The binder, a nanobody, covers a largely nonpolar patch of thioredoxin, where loops and neighboring helices present tryptophans, prolines, methionines and exposed backbone.

Target sequence: MRELTLYNEDNFREIERHEGVAVVRFSAPWCPPCQMSEDIFNHFAEQIESDIKVGKVNVDLAPVLTTKYEIWGMPSVLMFKDGQLVQRIPGVKSAGFYQQALLELKKGQ

Starting nanobody: QLQLVESGGGLVQAGGSMRLSCAASRNIEYDAVGWHRQAPGKQRELVAKILFKLLDYADSVKGRFTISRDNTKNTVYLQMNSLKVEDTAVYYCAAEEGWSGELYWGQGTQVTVSS

Modelled complex:
């Protein structure tokens, strides 16, 4: 089981300064779509390359990040390349959807 | 299909107050719901957003506007106090469903602030 780093305002610079790909899920424990989809995201995270940073943000504990990255609804998965936000994926998606989005991110930059 | 219907707009004198309502066709407790506004010739801009207990406001309305939600009525409100002529715009309700990630818009309601 791959452990996902919990990010907040204190450590999110690790994503913003990362040279490479990062995938970050924004969610909350009170959010039913988030609860129902957590295993899907964890399964996806276990299948990707180990040099890709993968983590999560609890929006209750990171309001500045939530505002900065314009998180409307939850869950939302954000994909970064070289510290820059390049994909925003709102809603519940399949592991295959996330895999395809990651593939397209690698091809386009 | 989530439907949103705005109401409560109209004419008000500067310094006055007005409350807008956004009635949703179903429960929206865990969806992001917000108000945008568009003045003539201007781009539509976010005014306020509520997501569960998280609130966000545009700098231009902080301290004057308050967003709130009544889950028993599936309704989101925008309380607008200390209104200025610059607040004149069509106000739109928008919601993003947590399940689908789809964004839905209401038809808008006109707010006119006269000096």
């Amino acid at each position: 089981m791959r452990e996902l780093t919990l990010y907040n305002e204190d450590n999110f610079r690790e994503i913003e300064r990362h040279e490479g790909v990062a995938v970050v899920r924004f969610s909350a424990p009170w959010c039913p779509p988030c609860q129902m989809s957590e295993d899907i995201f964890n399964h996806f995270a276990e299948q990707i390359e180990s040099d890709i940073k993968v983590g999560k943000v609890n929006v209750d504990l990171a309001p500045v990040l939530t505002t900065k990255y314009e998180i409307w609804g939850m869950p939302s998965v954000l994909m970064f390349k070289d510290g820059q936000l390049v994909q925003r994926i709102p809603g519940v998606k399949s592991a295959g959807f996330y895999q395809q989005a990651l593939l397209e991110l690698k091809k386009g930059q | 299909q989530l439907q949103l219907v705005e109401s409560g707009g109209g004419l008000v004198q500067a310094g006055g107050s007005m409350r807008l309502s956004c009635a949703a066709s179903r429960n929206i407790e865990y969806d992001a719901v917000g108000w945008h506004r568009q003045a003539p010739g201007k781009q539509r801009e976010l005014v306020a957003k509520i997501l569960f207990k998280l609130l966000d406001y545009a700098d231009s309305v902080k301290g004057r506007f308050t967003i709130s939600r009544d889950n028993t009525k599936n309704t989101v409100y925008l309380q607008m106090n200390s209104l200025k002529v610059e607040d004149t715009a069509v106000y739109y309700c928008a919601a993003e469903e947590g399940w689908s990630g789809e964004l839905y818009w209401g038809q808008g309601t006109q707010v006119t602030v006269s000096s």

All structures and binding effects here are inferred by computation, not observed. Numbering is sequential along each chain, with no antibody scheme. Thioredoxin residues are marked "target"; all others are the binder's. Each step mutates the best design so far and is compared with it.

## Step 1: A32G

What does A32G, removing a methyl group from CDR1, do?

Result: It is predicted to strengthen binding and is kept. Alanine rests against target W72, while glycine only grazes target W72 and G73. Since packing does not increase, the benefit may come from letting the backbones approach more closely.

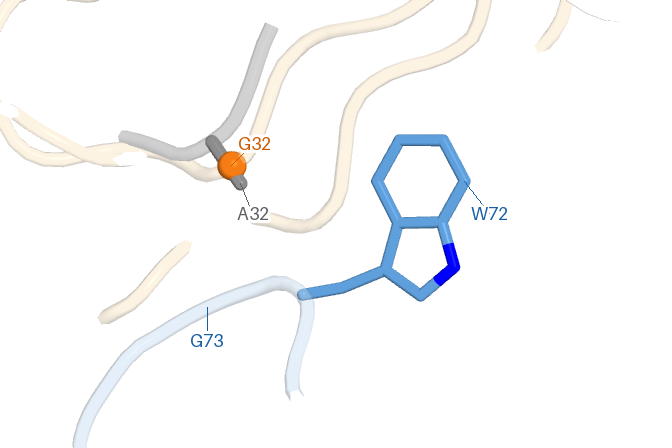
A32G beside target W72 and G73, with the old side chain gray, the new orange and target residues blue. In every panel, a dashed line is a polar contact in that particular model; the text follows the consensus of the predictions, so the two can differ.

## Step 2: Y30R and G32S

How does CDR1 respond to Y30R with G32S?

Result: The pair is computed to be highly unfavorable and is dropped. Y30 had lain against target W30 and P32, but the variant cannot be placed reliably. Losing that ring packing or crowding position 32 could be responsible.

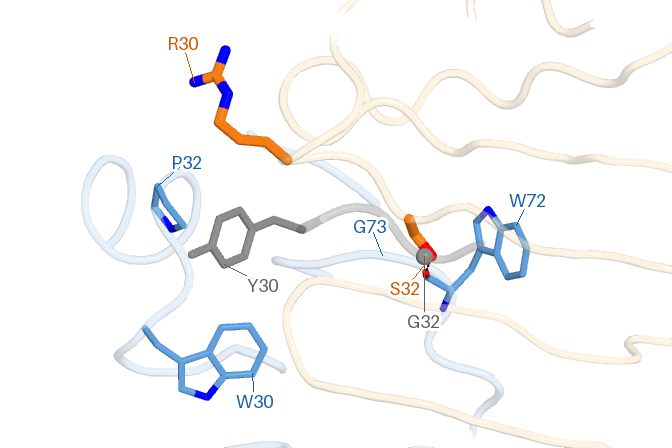
G32S and Y30R with target W30, P32, W72 and G73.

## Step 3: L51F and S100G

What follows from L51F in CDR2 and S100G in CDR3?

Result: Binding is predicted to weaken greatly, so neither stays. L51 had touched target W72 and M74, and the S100 backbone had hydrogen-bonded to target K93. No dependable complex emerges; phenylalanine may be too bulky, or glycine may loosen the loop.

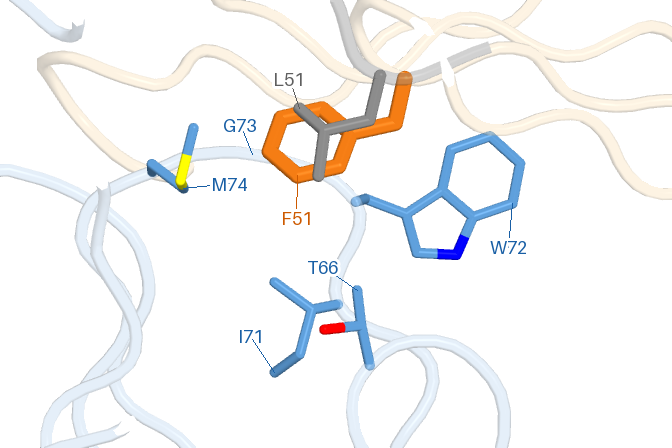
L51F among target T66, I71, W72, G73 and M74.

## Step 4: K49I and D56Y

Does removing two CDR2 charges through K49I and D56Y matter?

Result: Predicted binding is about unchanged, and the pair is not adopted. I49 still meets target W72 but loses lysine's hydrogen bond to the target I71 backbone. Y56 keeps the contact with target T67 and adds target W72. Elsewhere, H36 leaves target W72 and E96 leaves target P90, so gains and losses may cancel.

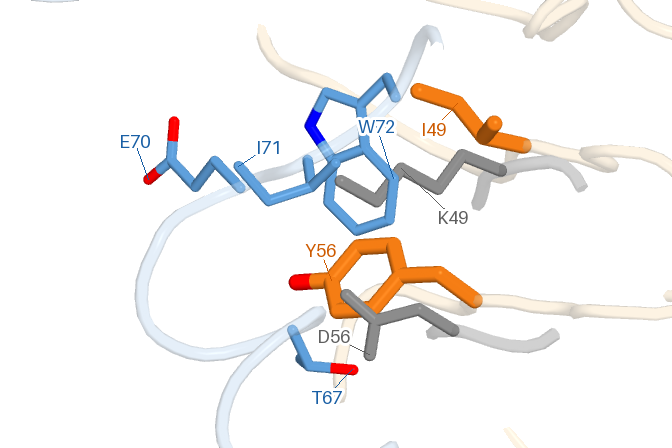
K49I and D56Y with target T67, E70, I71 and W72.

## Step 5: D31E and G101M

What if D31E and G101M lengthen residues in CDR1 and CDR3?

Result: The variant is much less likely to bind, by the model, and is discarded. D31 had no consistent contact, while G101 skimmed target P90 and G91. The new placement is uncertain, though methionine may lack room there.

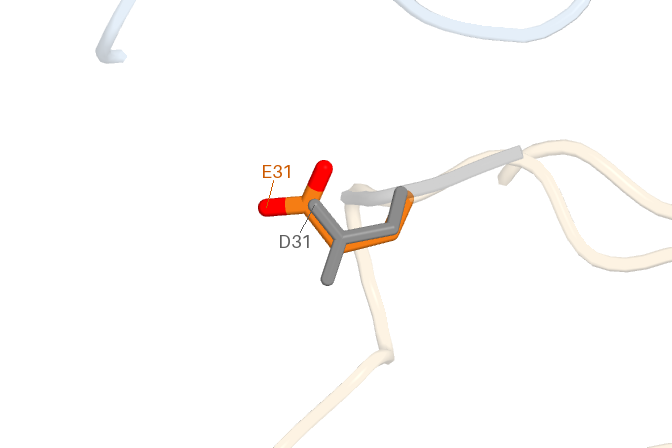
D31E laid onto the earlier design's pose, with no target residue close enough to draw.

## Step 6: D56N and G98R

How do D56N and G98R, both shifting the charge positive, fare?

Result: They are predicted to be severely damaging and are rejected. D56 had met target T67, and G98 lay lightly against target P33, M74, P75, G91 and V92. Arginine plausibly fits poorly in this close, nonpolar setting, but no reliable structure confirms that.

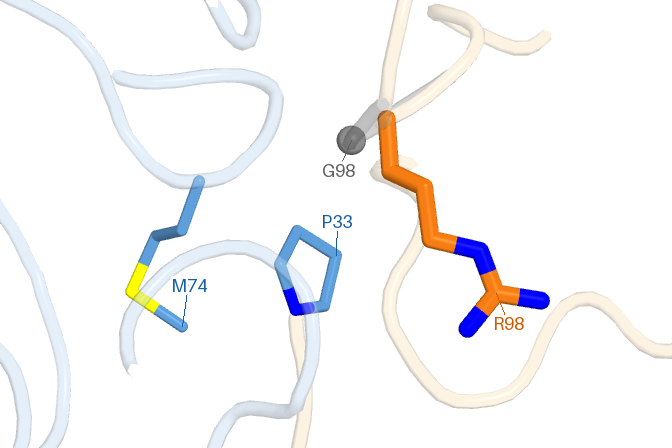
G98R beside target P33 and M74.

## Step 7: F52G and W99I

What happens when F52G and W99I remove two aromatic side chains?

Result: The pair is predicted to be tolerated, with no clear gain, and is not kept. G52 nearly loses contact with target W30, and L54 shifts from target V59 to target P63. I99 gives up packing against target P32 and V92 but retains target P33 and M36 and the backbone hydrogen bond to target V92, which may suffice.

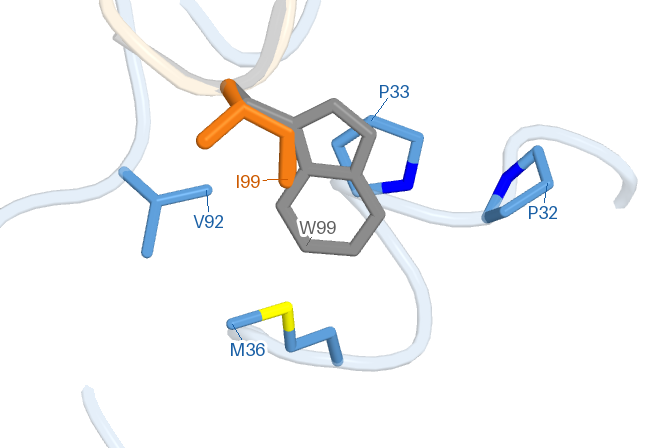
W99I with target P32, P33, M36 and V92.

## Step 8: E96Q and L103M

What do E96Q and L103M, two conservative CDR3 mutations, change?

Result: This variant is expected to be a stronger binder and becomes the best design so far. Q96 preserves glutamate's contacts with target W72 and P90 and its hydrogen bond to the target G73 backbone, and now packs against that glycine too. M103 reaches target W72, whereas leucine had no steady partner. Either burying less charge or adding packing could help.

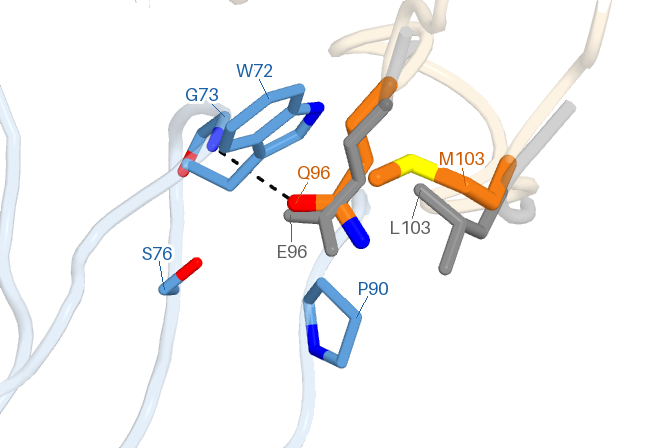
E96Q and L103M with target W72, G73, S76 and P90.

## Step 9: G32L and K49N

Where does combining G32L in CDR1 with K49N in CDR2 lead?

Result: The model makes binding far less likely, and both are dropped. With no trustworthy complex, the old contacts offer clues: leucine may collide with target W72 and G73, and asparagine may be too short to replace lysine's bond to target I71.

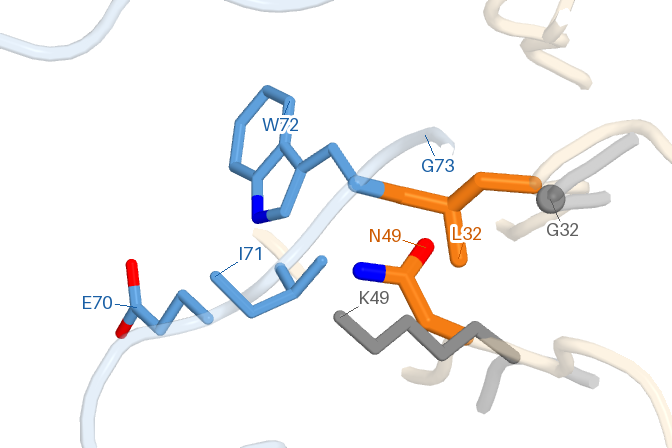
G32L and K49N near target E70, I71, W72 and G73.

## Step 10: G101K and M103L

How does CDR3 take G101K alongside the reversal M103L?

Result: A much weaker binder is expected, so G101 and M103 stay. The variant finds no convincing placement. M103 had touched target W72, but earlier designs accommodated leucine there. Suspicion therefore falls on lysine crowding target P90 and G91, echoing step 5.

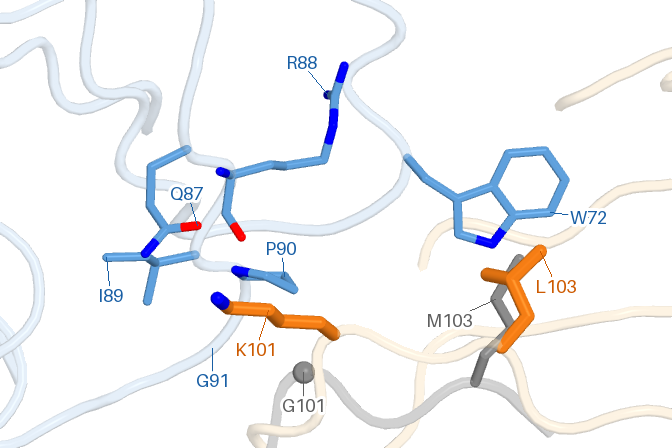
G101K and M103L laid onto the earlier design's pose, near target W72, R88, P90 and G91.

## Step 11: F52G and M103W

What if F52G removes an aromatic side chain while M103W adds one?

Result: The pair is predicted to strengthen binding greatly, and both carry forward. W103 keeps the contact with target W72, perhaps offering a broader face than methionine. G52 only brushes target W30, where phenylalanine had packed; L54 gains target P63, and S100 loses its bond to target K93. Neither mutation is tested alone, so the credit cannot be divided.

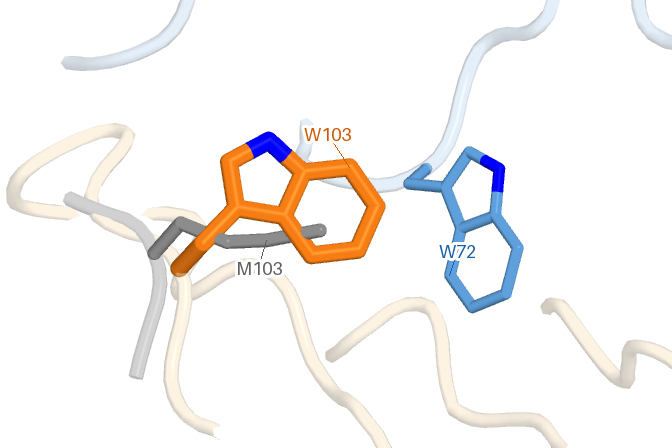
M103W beside target W72.

## Step 12: W99L and W103M

What comes of replacing both CDR3 tryptophans through W99L and W103M?

Result: The change is computed to be unfavorable, and the tryptophans remain. L99 holds target M36 and V92, including the backbone hydrogen bond, but loses target P32 and P33. M103 still touches target W72. Because isoleucine at 99 was tolerated in step 7, the cost may lie in losing target P33 or in shrinking residue 103.

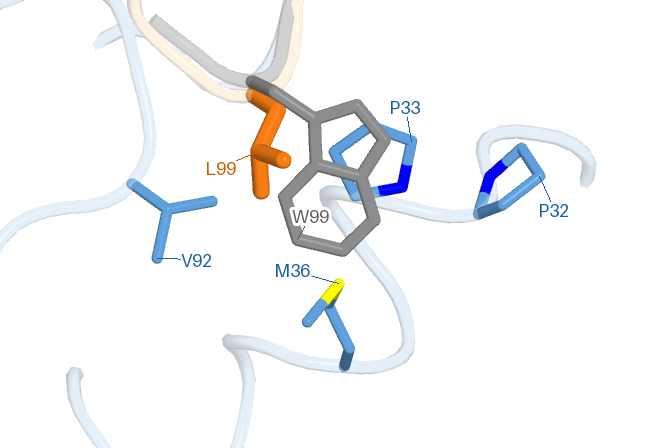
W99L with target P32, P33, M36 and V92.

## Step 13: G34L

What does G34L alone do in CDR1?

Result: It is predicted to weaken binding sharply and is rejected. Leucine packs against target W72, which glycine scarcely reached, and S100 regains its bond to target K93. However, H36 loses target W72, suggesting that the added bulk disturbs the fit around that ring.

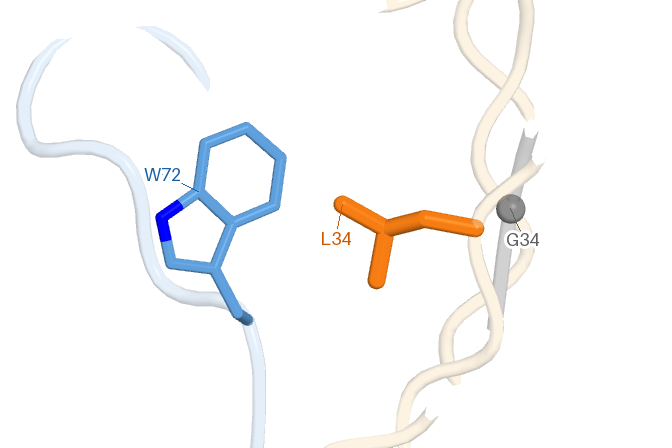
G34L beside target W72.

## Step 14: G98L

How does G98L, placing a nonpolar side chain in CDR3, fare?

Result: This mutation is computed to be strongly unfavorable, so glycine stays. Leucine presses on target P33, G73 and M74, while glycine's light contacts with target P75, G91 and V92 disappear. Since leucine is uncharged, limited space or a need for glycine's backbone flexibility could explain both this and step 6.

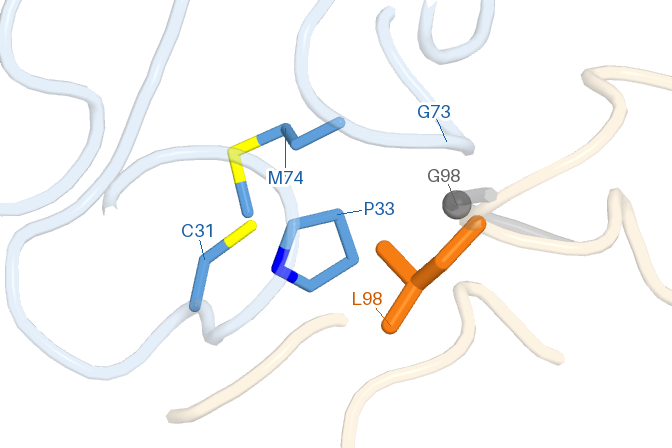
G98L among target C31, P33, G73 and M74.

## Step 15: G32A and G98R

What happens when G32A restores alanine together with G98R?

Result: Predicted binding falls steeply, and neither is retained. In the best design so far, G32 shares a backbone hydrogen bond with target W72; the variant has no reliable arrangement. Alanine was compatible with the starting complex, so arginine at the confined position 98 seems the larger problem.

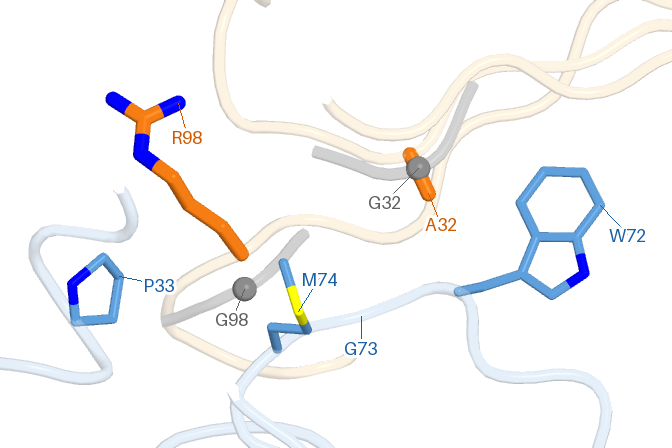
G98R and G32A with target P33, W72, G73 and M74.

## Step 16: K49E and Q96M

What do the charge reversal K49E and the nonpolar swap Q96M do together?

Result: They are predicted to be very damaging and are set aside. K49 and Q96 had hydrogen-bonded to the backbone of target I71 and G73, respectively. Neither new side chain normally donates a hydrogen bond, a plausible cause, although the variant's geometry is unresolved.

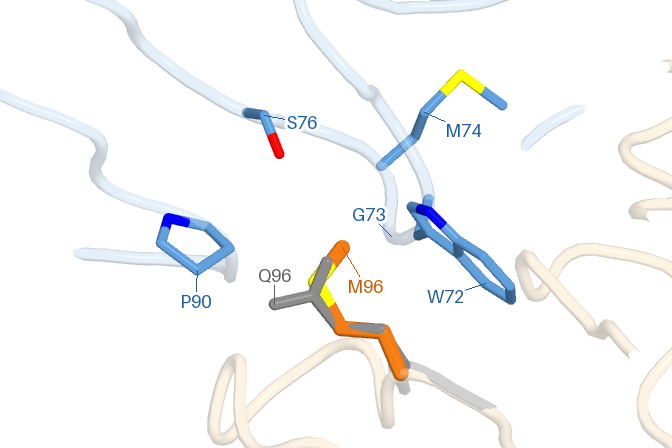
Q96M laid onto the earlier design's pose, with target W72, G73, M74 and P90.

## Step 17: L54I

Does moving a side-chain branch in CDR2 with L54I matter?

Result: Expected binding stays about the same, and leucine is retained. Isoleucine keeps target P63 and T66 and adds target V59, while D56 gains target T67. The contacts do not explain why these additions bring no benefit.

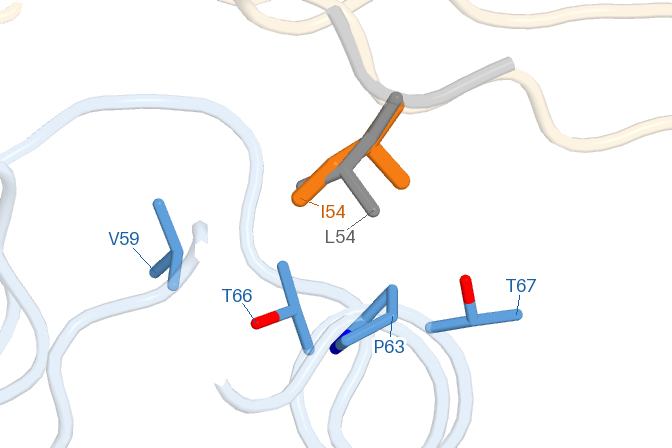
L54I with target V59, P63, T66 and T67.

## What the predictions favor

The best design overall comes from step 11. It carries A32G, F52G, E96Q and L103W relative to the start and is expected to be a far stronger binder.

Final sequence: QLQLVESGGGLVQAGGSMRLSCAASRNIEYDGVGWHRQAPGKQRELVAKILGKLLDYADSVKGRFTISRDNTKNTVYLQMNSLKVEDTAVYYCAAQEGWSGEWYWGQGTQVTVSS

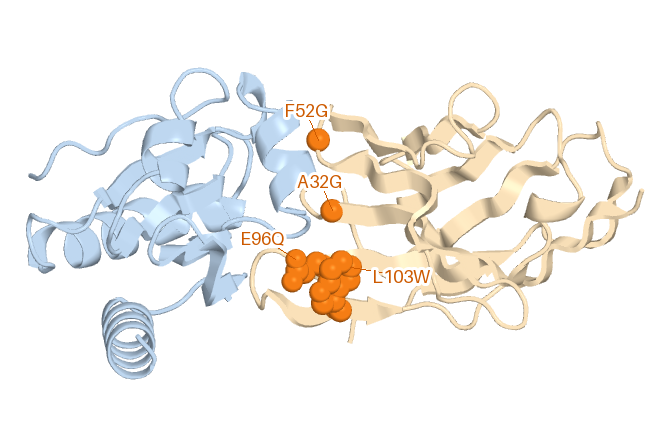
The final complex, with the target pale blue, the binder pale orange and side chains that differ from the start as orange spheres.

The predictions favor surrounding target W72 with H36, L46, K49, Q96 and a large aromatic residue at 103. They also favor hydrogen bonds to exposed target backbone, from the side chains of K49 and neutral Q96 and from the backbones of G32 and W99.

Nonpolar packing completes the modelled interface: Y30 on target W30 and P32, L51 on target I71 and M74, and W99 on target P32, P33, M36 and V92. Position 54 accepts leucine or isoleucine, and position 52 can do without a ring.

Glycine is preferred at 32, 34 and 98, and probably at 101, which is only tested in pairs. The predictions argue against adding bulk at these close approaches, even when it creates new contacts, and against removing the hydrogen-bond donors at 49 and 96 together.